# Mutating a minibinder against a bacterial AAA family ATPase

The target is a bacterial AAA family ATPase: MTGNLIVVTGTTGSGKTTTCREFIDRHDDPWLHFGADNALGTLMSRKFVDGGARCDEGVCIEPADADDPDSPYELKLGAVGMPVIHAMHRMIAAALDFGMNIITDHVTTMNPPILEDCVRVLHGYPVLFVALKPPPEILDARIDGRLEDVARVVGMEQAKVTNERTRRGSQSIGREIYSHDCFDLVLDTGKLSPAEVAQAIAQRQRMGPGEGFGRLAGRFGVAG

The starting binder is: SDPYSLNDKEFIDALAELKAAAANDPDDGGEQRAANAAMLSDLAETFQQNGDDVEGFFDEAKRILYAWRHGKISKAETIARLRRLMQ

Predicted structure:
Amino acid sequence: MTGNLIVVTGTTGSGKTTTCREFIDRHDDPWLHFGADNALGTLMSRKFVDGGARCDEGVCIEPADADDPDSPYELKLGAVGMPVIHAMHRMIAAALDFGMNIITDHVTTMNPPILEDCVRVLHGYPVLFVALKPPPEILDARIDGRLEDVARVVGMEQAKVTNERTRRGSQSIGREIYSHDCFDLVLDTGKLSPAEVAQAIAQRQRMGPGEGFGRLAGRFGVAG
Amino acid sequence: SDPYSLNDKEFIDALAELKAAAANDPDDGGEQRAANAAMLSDLAETFQQNGDDVEGFFDEAKRILYAWRHGKISKAETIARLRRLMQ
């Protein structure tokens, strides 16, 4: 018997990681937290992660057009980063094959095609696809809330540069995460507490898997 | 929650204190002081951009700063551990 999978997606500041931790802490049955976002940022040496000297080979967030700094930001995966994503999906599959129940916080973008590989590998398992989508003003407040604190370390000028970069990156990544209608559950983490979010996910999961990954498999042409 | 760790605000406060202390360390030459300050600035900027996404990394950084703030490790050891974590 295979395990069950819950995929929790959303932008930075949406509460993905906190939700996953609340879910496993409150659940009576064993569920394991596979932090996909954390793994992407920590499995590779820092030189391959955003801000590092070789982040273009790993994972970085930069303007889509290098010649137009006002172009929308995008998440980019290079020759080192993309295999890490592919490996993580296959590690999750292996755990499910062992009968482990997994909840994962993940950045399931259309572009780069992280969602497509996620669906390709995992659509045959019992998957519930959850999106956390707080109102834009809540996300902006969370990003802006770090500005003054970080400015005490790096100065206001540099903190403002980083703040704008973070906001633009979050907006661009959000467009790539939320751009389809195949979520099984969408929760507003600006209205619900972490405990309420975790409880809503648990209640929905008890009703069985969702249809979202199957519908996406059809759209991506990966069924079979 | 980890009783030997810092919340986000405490983390940034401790990081600001450490950077100030490192910038004025008479035991370091100017080049080493600049390198230490740059590393600590990089940590703060990484936290600003990615703190929610790489919580395991920042969980360890927070424990290191907790230990320093409570007198368990020296400033030099703190910087060494953070540098190792940042690489």

All structures and binding effects here are computed estimates that only experiments could confirm.

## Design 1: glutamate 45 to tryptophan, glutamine 87 to asparagine

What follows from a large ring in the binder's second helix and a shorter final side chain?

Prediction: Computed binding goes down sharply, so the start remains the running best. There, Glu45 hydrogen-bonds to and rests against target Gln158, while the Gln87 backbone bonds to target Ser45. The variant has no reliable placement, so its contacts cannot explain the loss.

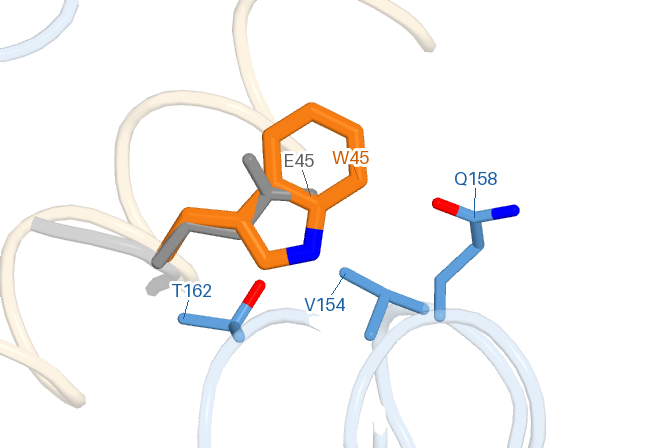
Glutamate 45 to tryptophan, with the old side chain gray, the new one orange, and target Val154, Gln158 and Thr162 blue. These views use one predicted model apiece and draw its polar contacts as dashes; the text counts only contacts that most of the models share.

## Design 2: lysine 9 to aspartate, glycine 56 to leucine

How does the binder respond to a charge reversal in its first helix and added bulk in its third?

Prediction: The modelled interface deteriorates relative to the start. Lys9 forms a salt bridge with target Asp149, whereas Asp9 sets two negative charges together, probably causing repulsion. Leu56 may also contribute, leaning on target Asn38 where glycine makes a backbone hydrogen bond.

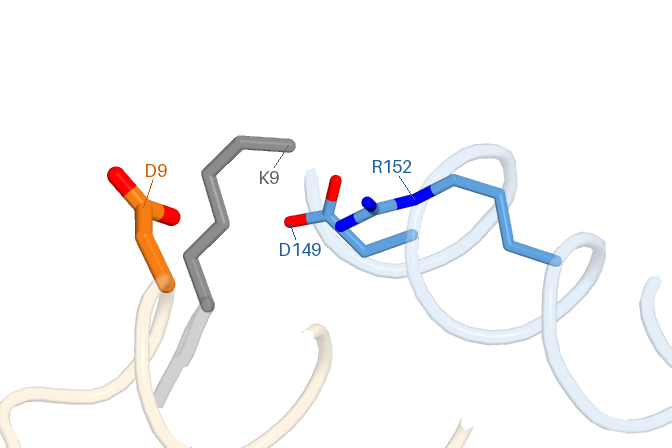
Lysine 9 to aspartate, with target Asp149 and Arg152.

## Design 3: lysine 19 to phenylalanine, glutamate 45 to tyrosine

What if two charged binder residues, in the first and second helices, become aromatic?

Prediction: Computed binding goes far down, and neither mutation is kept. Lys19 hydrogen-bonds to the backbone of target Val153, which a phenylalanine side chain cannot do. Losing that bond or the Glu45 contact may matter, but the new arrangement is too uncertain to tell.

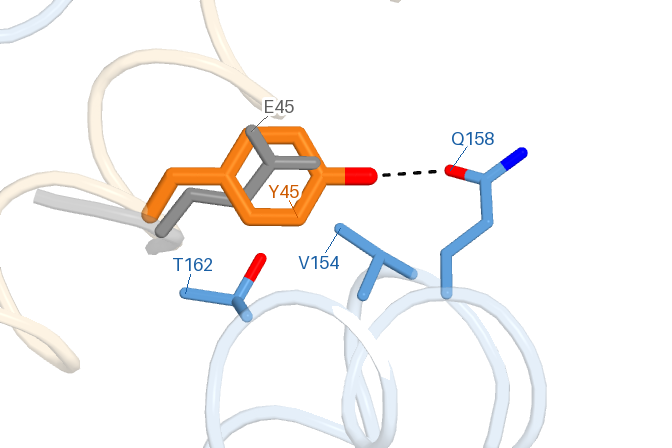
Glutamate 45 to tyrosine, with target Val154, Gln158 and Thr162.

## Design 4: aspartate 13 to leucine, alanine 44 to valine, glutamate 45 to asparagine

These binder positions all face helical target residues, so what does changing them together do?

Prediction: The modelled interface deteriorates badly against the start, leaving no dependable pose. Leucine cannot reproduce the salt bridge from Asp13 to target Arg152, and branched valine may crowd the spot where Ala44 meets target Val153. No single mutation can be blamed.

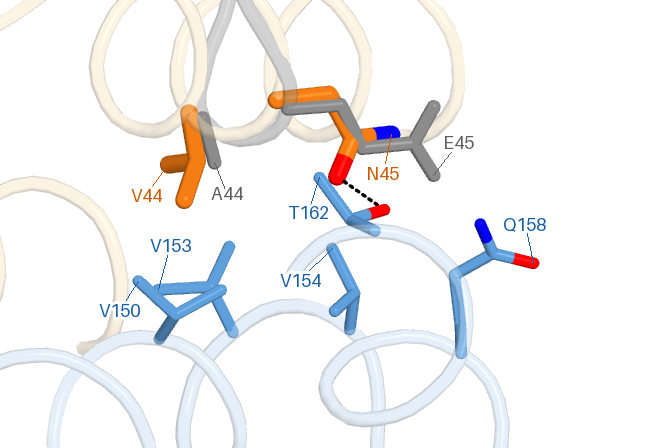
Alanine 44 to valine and glutamate 45 to asparagine, with target Val153, Val154 and Gln158.

## Design 5: aspartate 42 to glutamate, glutamate 55 to glutamine

What comes of lengthening an acid in the binder's second helix and neutralizing one in its third?

Prediction: Computed binding goes up, making this the running best. Gln55 stays against target Thr17 and trades a salt bridge with target Arg21 for hydrogen bonds to both Arg21 and Thr18. Asp42 only grazes target Arg46, and Glu42 has no steady partner here. The amide, which both donates and accepts hydrogen bonds, may suit this polar patch, though neither mutation is tested alone.

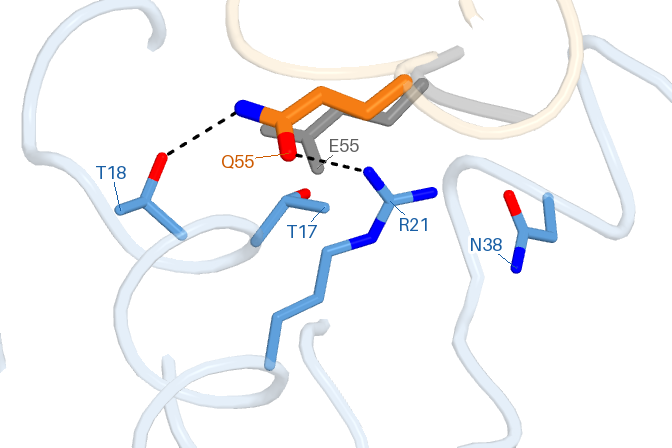
Glutamate 55 to glutamine, with target Thr17, Thr18, Arg21 and Asn38.

## Design 6: lysine 19 to tyrosine, phenylalanine 47 to aspartate, methionine 86 to arginine

How does redistributing charge across three binder helices play out?

Prediction: Computed binding goes down steeply from design 5, with no trustworthy placement to explain why. Possible causes include losing the Lys19 hydrogen bond, removing the Phe47 ring from target Arg146, and putting positive Arg86 near target Arg46.

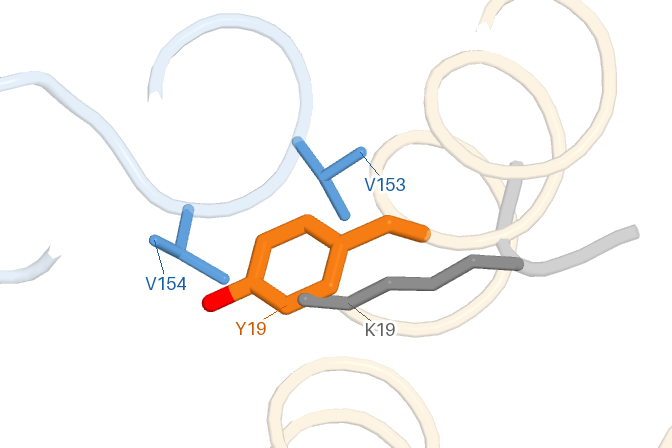
Lysine 19 to tyrosine, with target Val153 and Val154.

## Design 7: aspartate 8 to glutamate, glutamine 55 to leucine

What happens with a longer acid in the binder's first helix and a nonpolar residue at 55?

Prediction: The modelled interface deteriorates, and design 5 stands. Asp8 brushes target Arg146, while Glu8 finds no lasting contact. Leu55 lies against target Asp37 and Asn38, giving up glutamine's hydrogen bonds, a plausible cost. Elsewhere, binder Gly56 gains a backbone bond to target Asn38, but binder Asp53 loses its packing against target Thr12.

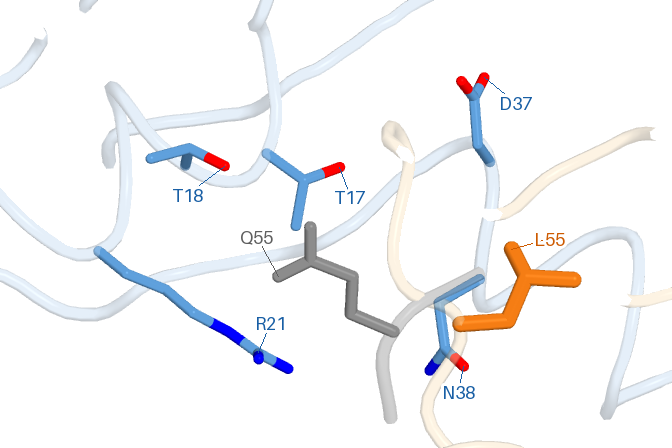
Glutamine 55 to leucine, with target Thr18, Arg21, Asp37 and Asn38.

## Design 8: serine 41 to tyrosine, aspartate 53 to lysine

How does the binder's second helix take a new ring and a reversed charge?

Prediction: Computed binding goes far below that of the running best, and the pose becomes uncertain. Asp53 hydrogen-bonds to target Thr12 and pairs with target Lys16, which would probably repel a lysine. Ser41 only skims target Val153 and Val154, but tyrosine needs much more room.

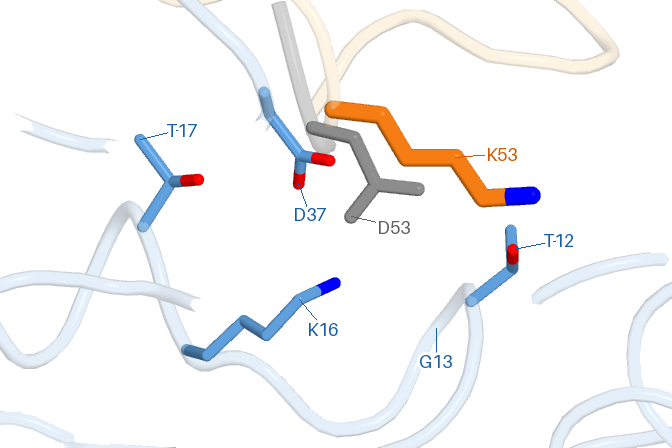
Aspartate 53 to lysine, overlaid on the earlier design's pose, with target Thr12, Lys16 and Asp37.

## Design 9: alanine 44 to arginine, phenylalanine 57 to tryptophan

What do larger side chains do in the binder's second and third helices?

Prediction: The modelled interface deteriorates severely, so design 5 stays. Ala44 sits against target Val153, and Phe57 against target Arg46. A long, charged arginine seems ill suited to the target's valines, although no reliable pose supports that inference.

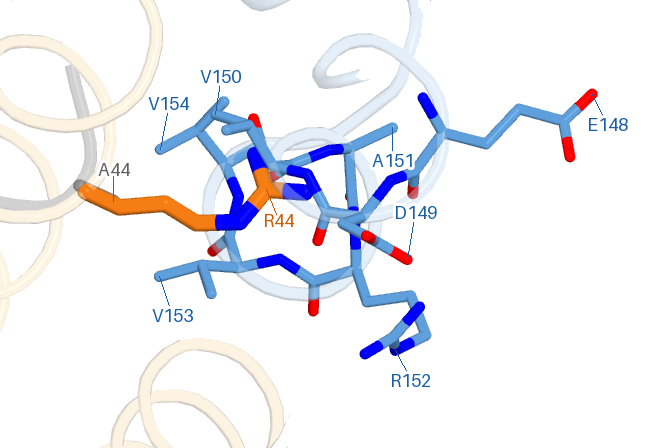
Alanine 44 to arginine, overlaid on the earlier design's pose, with target Val150, Val153 and Val154.

## Design 10: alanine 16 to valine, glutamine 55 to leucine

What if binder Leu55 comes with a valine in the first helix?

Prediction: Compared with design 5, computed binding goes down. Val16 settles against target Arg152 and Val153, which alanine hardly reaches. Leu55 touches target Thr17 and Arg21, but its side chain cannot hydrogen-bond. Two losses with leucine suggest that this position needs a polar group.

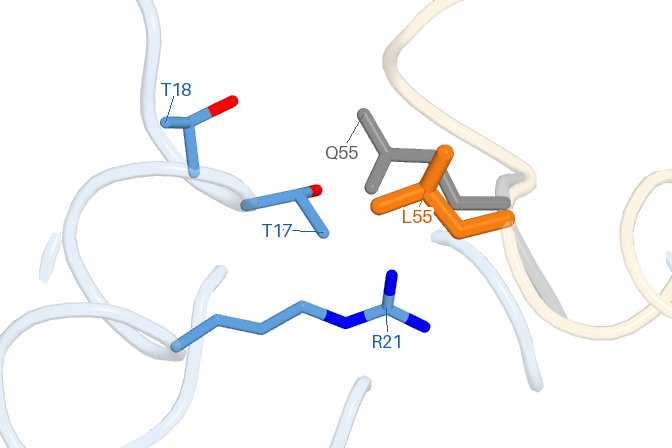
Glutamine 55 to leucine, with target Thr17, Thr18 and Arg21.

## Design 11: alanine 16 to valine, glutamate 45 to leucine, threonine 46 to phenylalanine

What does more hydrophobic surface on the binder's first two helices bring?

Prediction: The modelled interface improves, and all three mutations join the running best. Val16 contacts target Arg152. Leu45 gives up the hydrogen bond to target Gln158 but lies against both Gln158 and Val154. Phe46 covers target Arg46 and Val49, where threonine only grazes Arg46. Binder Asp8 also gains a salt bridge with target Arg146, and binder Asp52 a hydrogen bond to the target Gly13 backbone. Broader packing probably helps, but the credit cannot be divided.

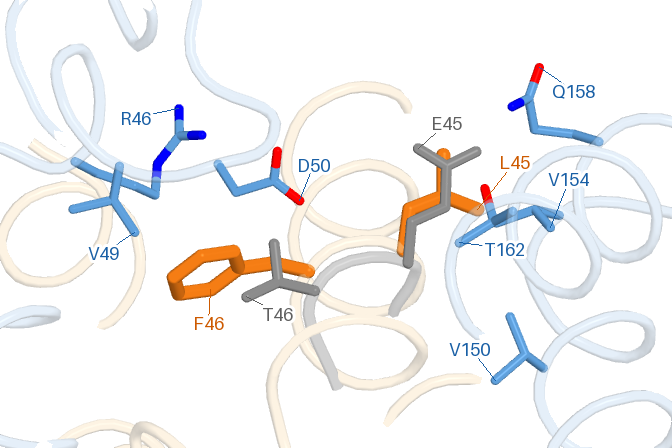
Glutamate 45 to leucine and threonine 46 to phenylalanine, with target Arg46, Val49, Val154 and Gln158.

## Design 12: aspartate 52 to glutamate, aspartate 53 to arginine

What results from changing both acids that end the binder's second helix?

Prediction: Computed binding goes down, leaving design 11 ahead. Glu52 keeps the hydrogen bond to target Gly13, and Arg53 the one to target Thr12. However, the aspartates' respective salt bridges with target Arg146 and Lys16 disappear, which likely outweighs Arg53 resting against target Asp37.

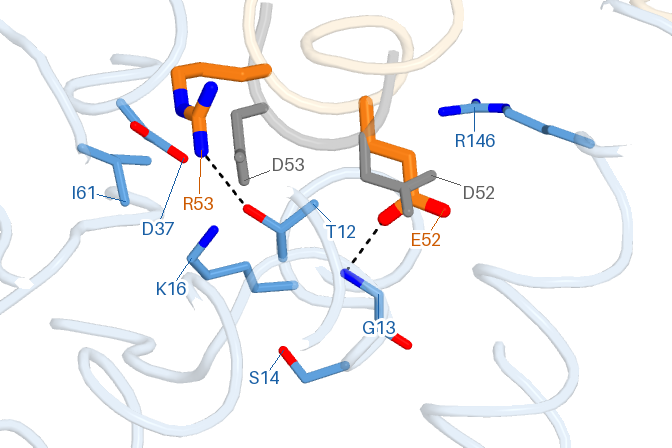
Aspartate 52 to glutamate and aspartate 53 to arginine, with target Thr12, Gly13, Lys16, Asp37 and Arg146.

## Design 13: aspartate 28 to valine, phenylalanine 47 to tryptophan

How does the binder fare with a nonpolar loop residue and a wider ring in its second helix?

Prediction: Computed binding goes up, and both mutations carry forward. Trp47 retains phenylalanine's contact with target Arg146 and extends to Val150. Binder Gln48, Gln49 and Val54 gain contacts with target Arg146, Asp50 and Leu40, respectively, while binder Asp8 loses its salt bridge. Position 28 has no steady target contact before or after, so the ring is a plausible cause, though not an isolated one.

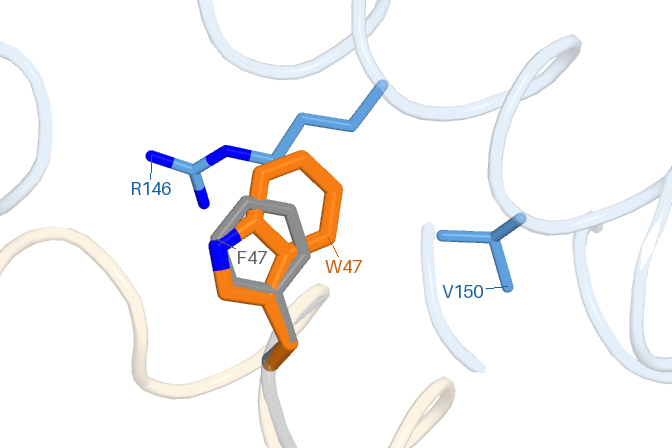
Phenylalanine 47 to tryptophan, with target Arg146 and Val150.

## Design 14: alanine 44 to tryptophan, glycine 56 to glutamine

What if two tiny residues on the binder's contact face grow?

Prediction: Against design 13, the modelled interface deteriorates drastically, and no credible placement emerges. Tryptophan may not fit where Ala44 meets target Val153, and glutamine may disturb the hydrogen bond from the Gly56 backbone to target Asp37.

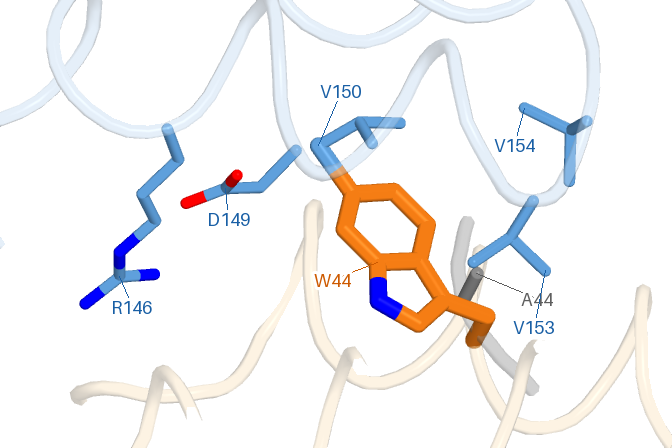
Alanine 44 to tryptophan, with target Val150, Val153 and Val154.

## Design 15: valine 54 to phenylalanine, glutamine 55 to glutamate

What does a ring in the binder's central loop do alongside a restored charge at 55?

Prediction: Computed binding goes down, so design 13 holds. Val54 nestles against target Leu40 and Gly41, whereas Phe54 meets Gly41 and Val49. Glu55 regains the salt bridge with target Arg21 but drops the bond to Thr18. Binder Gln49 and Asn50 lose contacts with target Asp50, and binder Gly56 with target Asp37, suggesting a local shift.

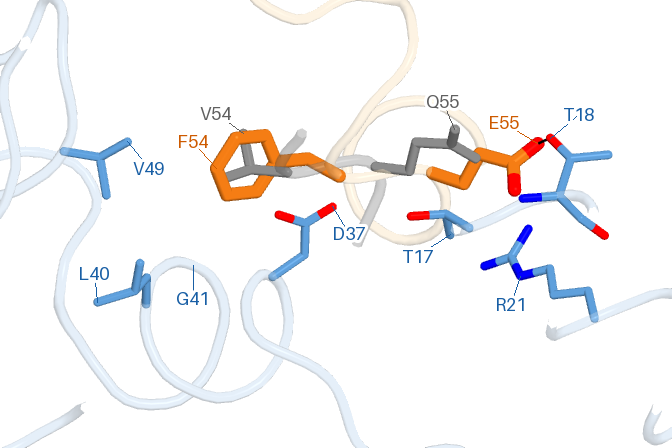
Valine 54 to phenylalanine and glutamine 55 to glutamate, with target Thr18, Arg21, Leu40, Gly41 and Val49.

## Design 16: valine 54 to tryptophan, leucine 85 to phenylalanine

How do aromatic residues behave in that loop and the binder's fourth helix?

Prediction: The modelled interface deteriorates greatly from the running best. Trp54 contacts target Ala36, Asp37 and Leu40 but leaves Gly41, and Phe85 presses on target Arg46, which leucine only brushes. Binder Glu42, Gln49 and Phe57 lose, respectively, a salt bridge with target Arg46, packing against Asp50 and a backbone bond to Gly41. The added bulk may displace these neighbors.

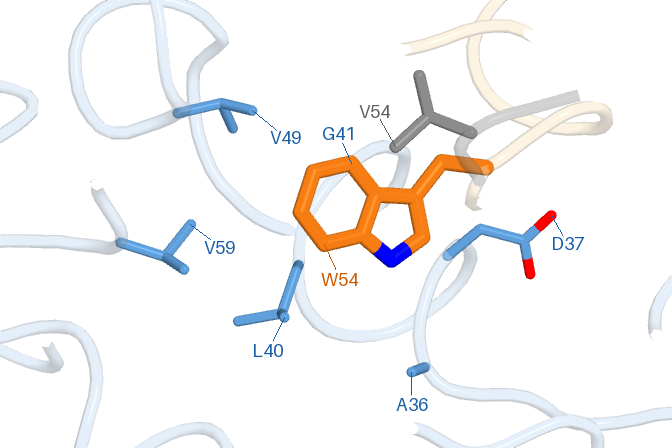
Valine 54 to tryptophan, with target Ala36, Asp37, Leu40 and Gly41.

## What this target wants from a binder

Design 13, combining the mutations of designs 5, 11 and 13, is best overall, with computed binding far above the start: SDPYSLNDKEFIDALVELKAAAANDPDVGGEQRAANAAMLSELALFWQQNGDDVQGFFDEAKRILYAWRHGKISKAETIARLRRLMQ

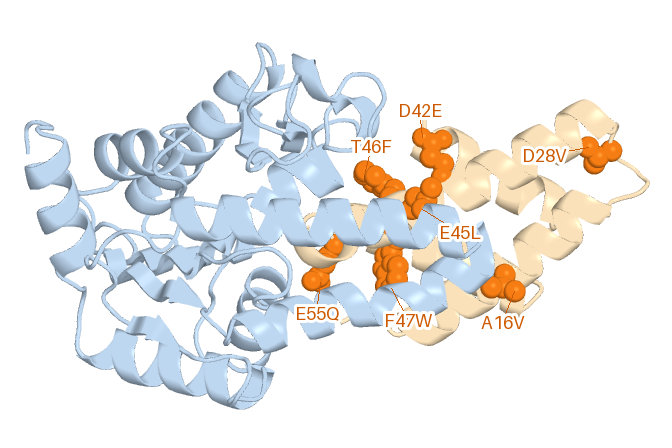
The final complex, with the target pale blue, the binder pale orange, and side chains differing from the start as orange spheres.

The predictions favor an interface built around the binder's second helix. Small Ala44, aliphatic Leu45 and aromatic Trp47 meet target Val153, Val154 and Val150, with binder Gln48 alongside, while aromatic Phe46 covers target Arg46 and Val49. Short acids at binder positions 52 and 53 pair with target Arg146 and Lys16. Beyond them, the models prefer compact Val54, a hydrogen-bonding amide at 55 and glycine at 56. On the flanks, binder Asp13 and Asp59 pair with target Arg152 and Arg21, and binder Lys19 bonds to the target backbone.

The predictions disfavor enlarging binder positions 44, 54 or 56, and placing rings at 19 or 45, an acid at 9, a positive charge at 53 or leucine at 55. Because every design combines mutations, these preferences remain inferences.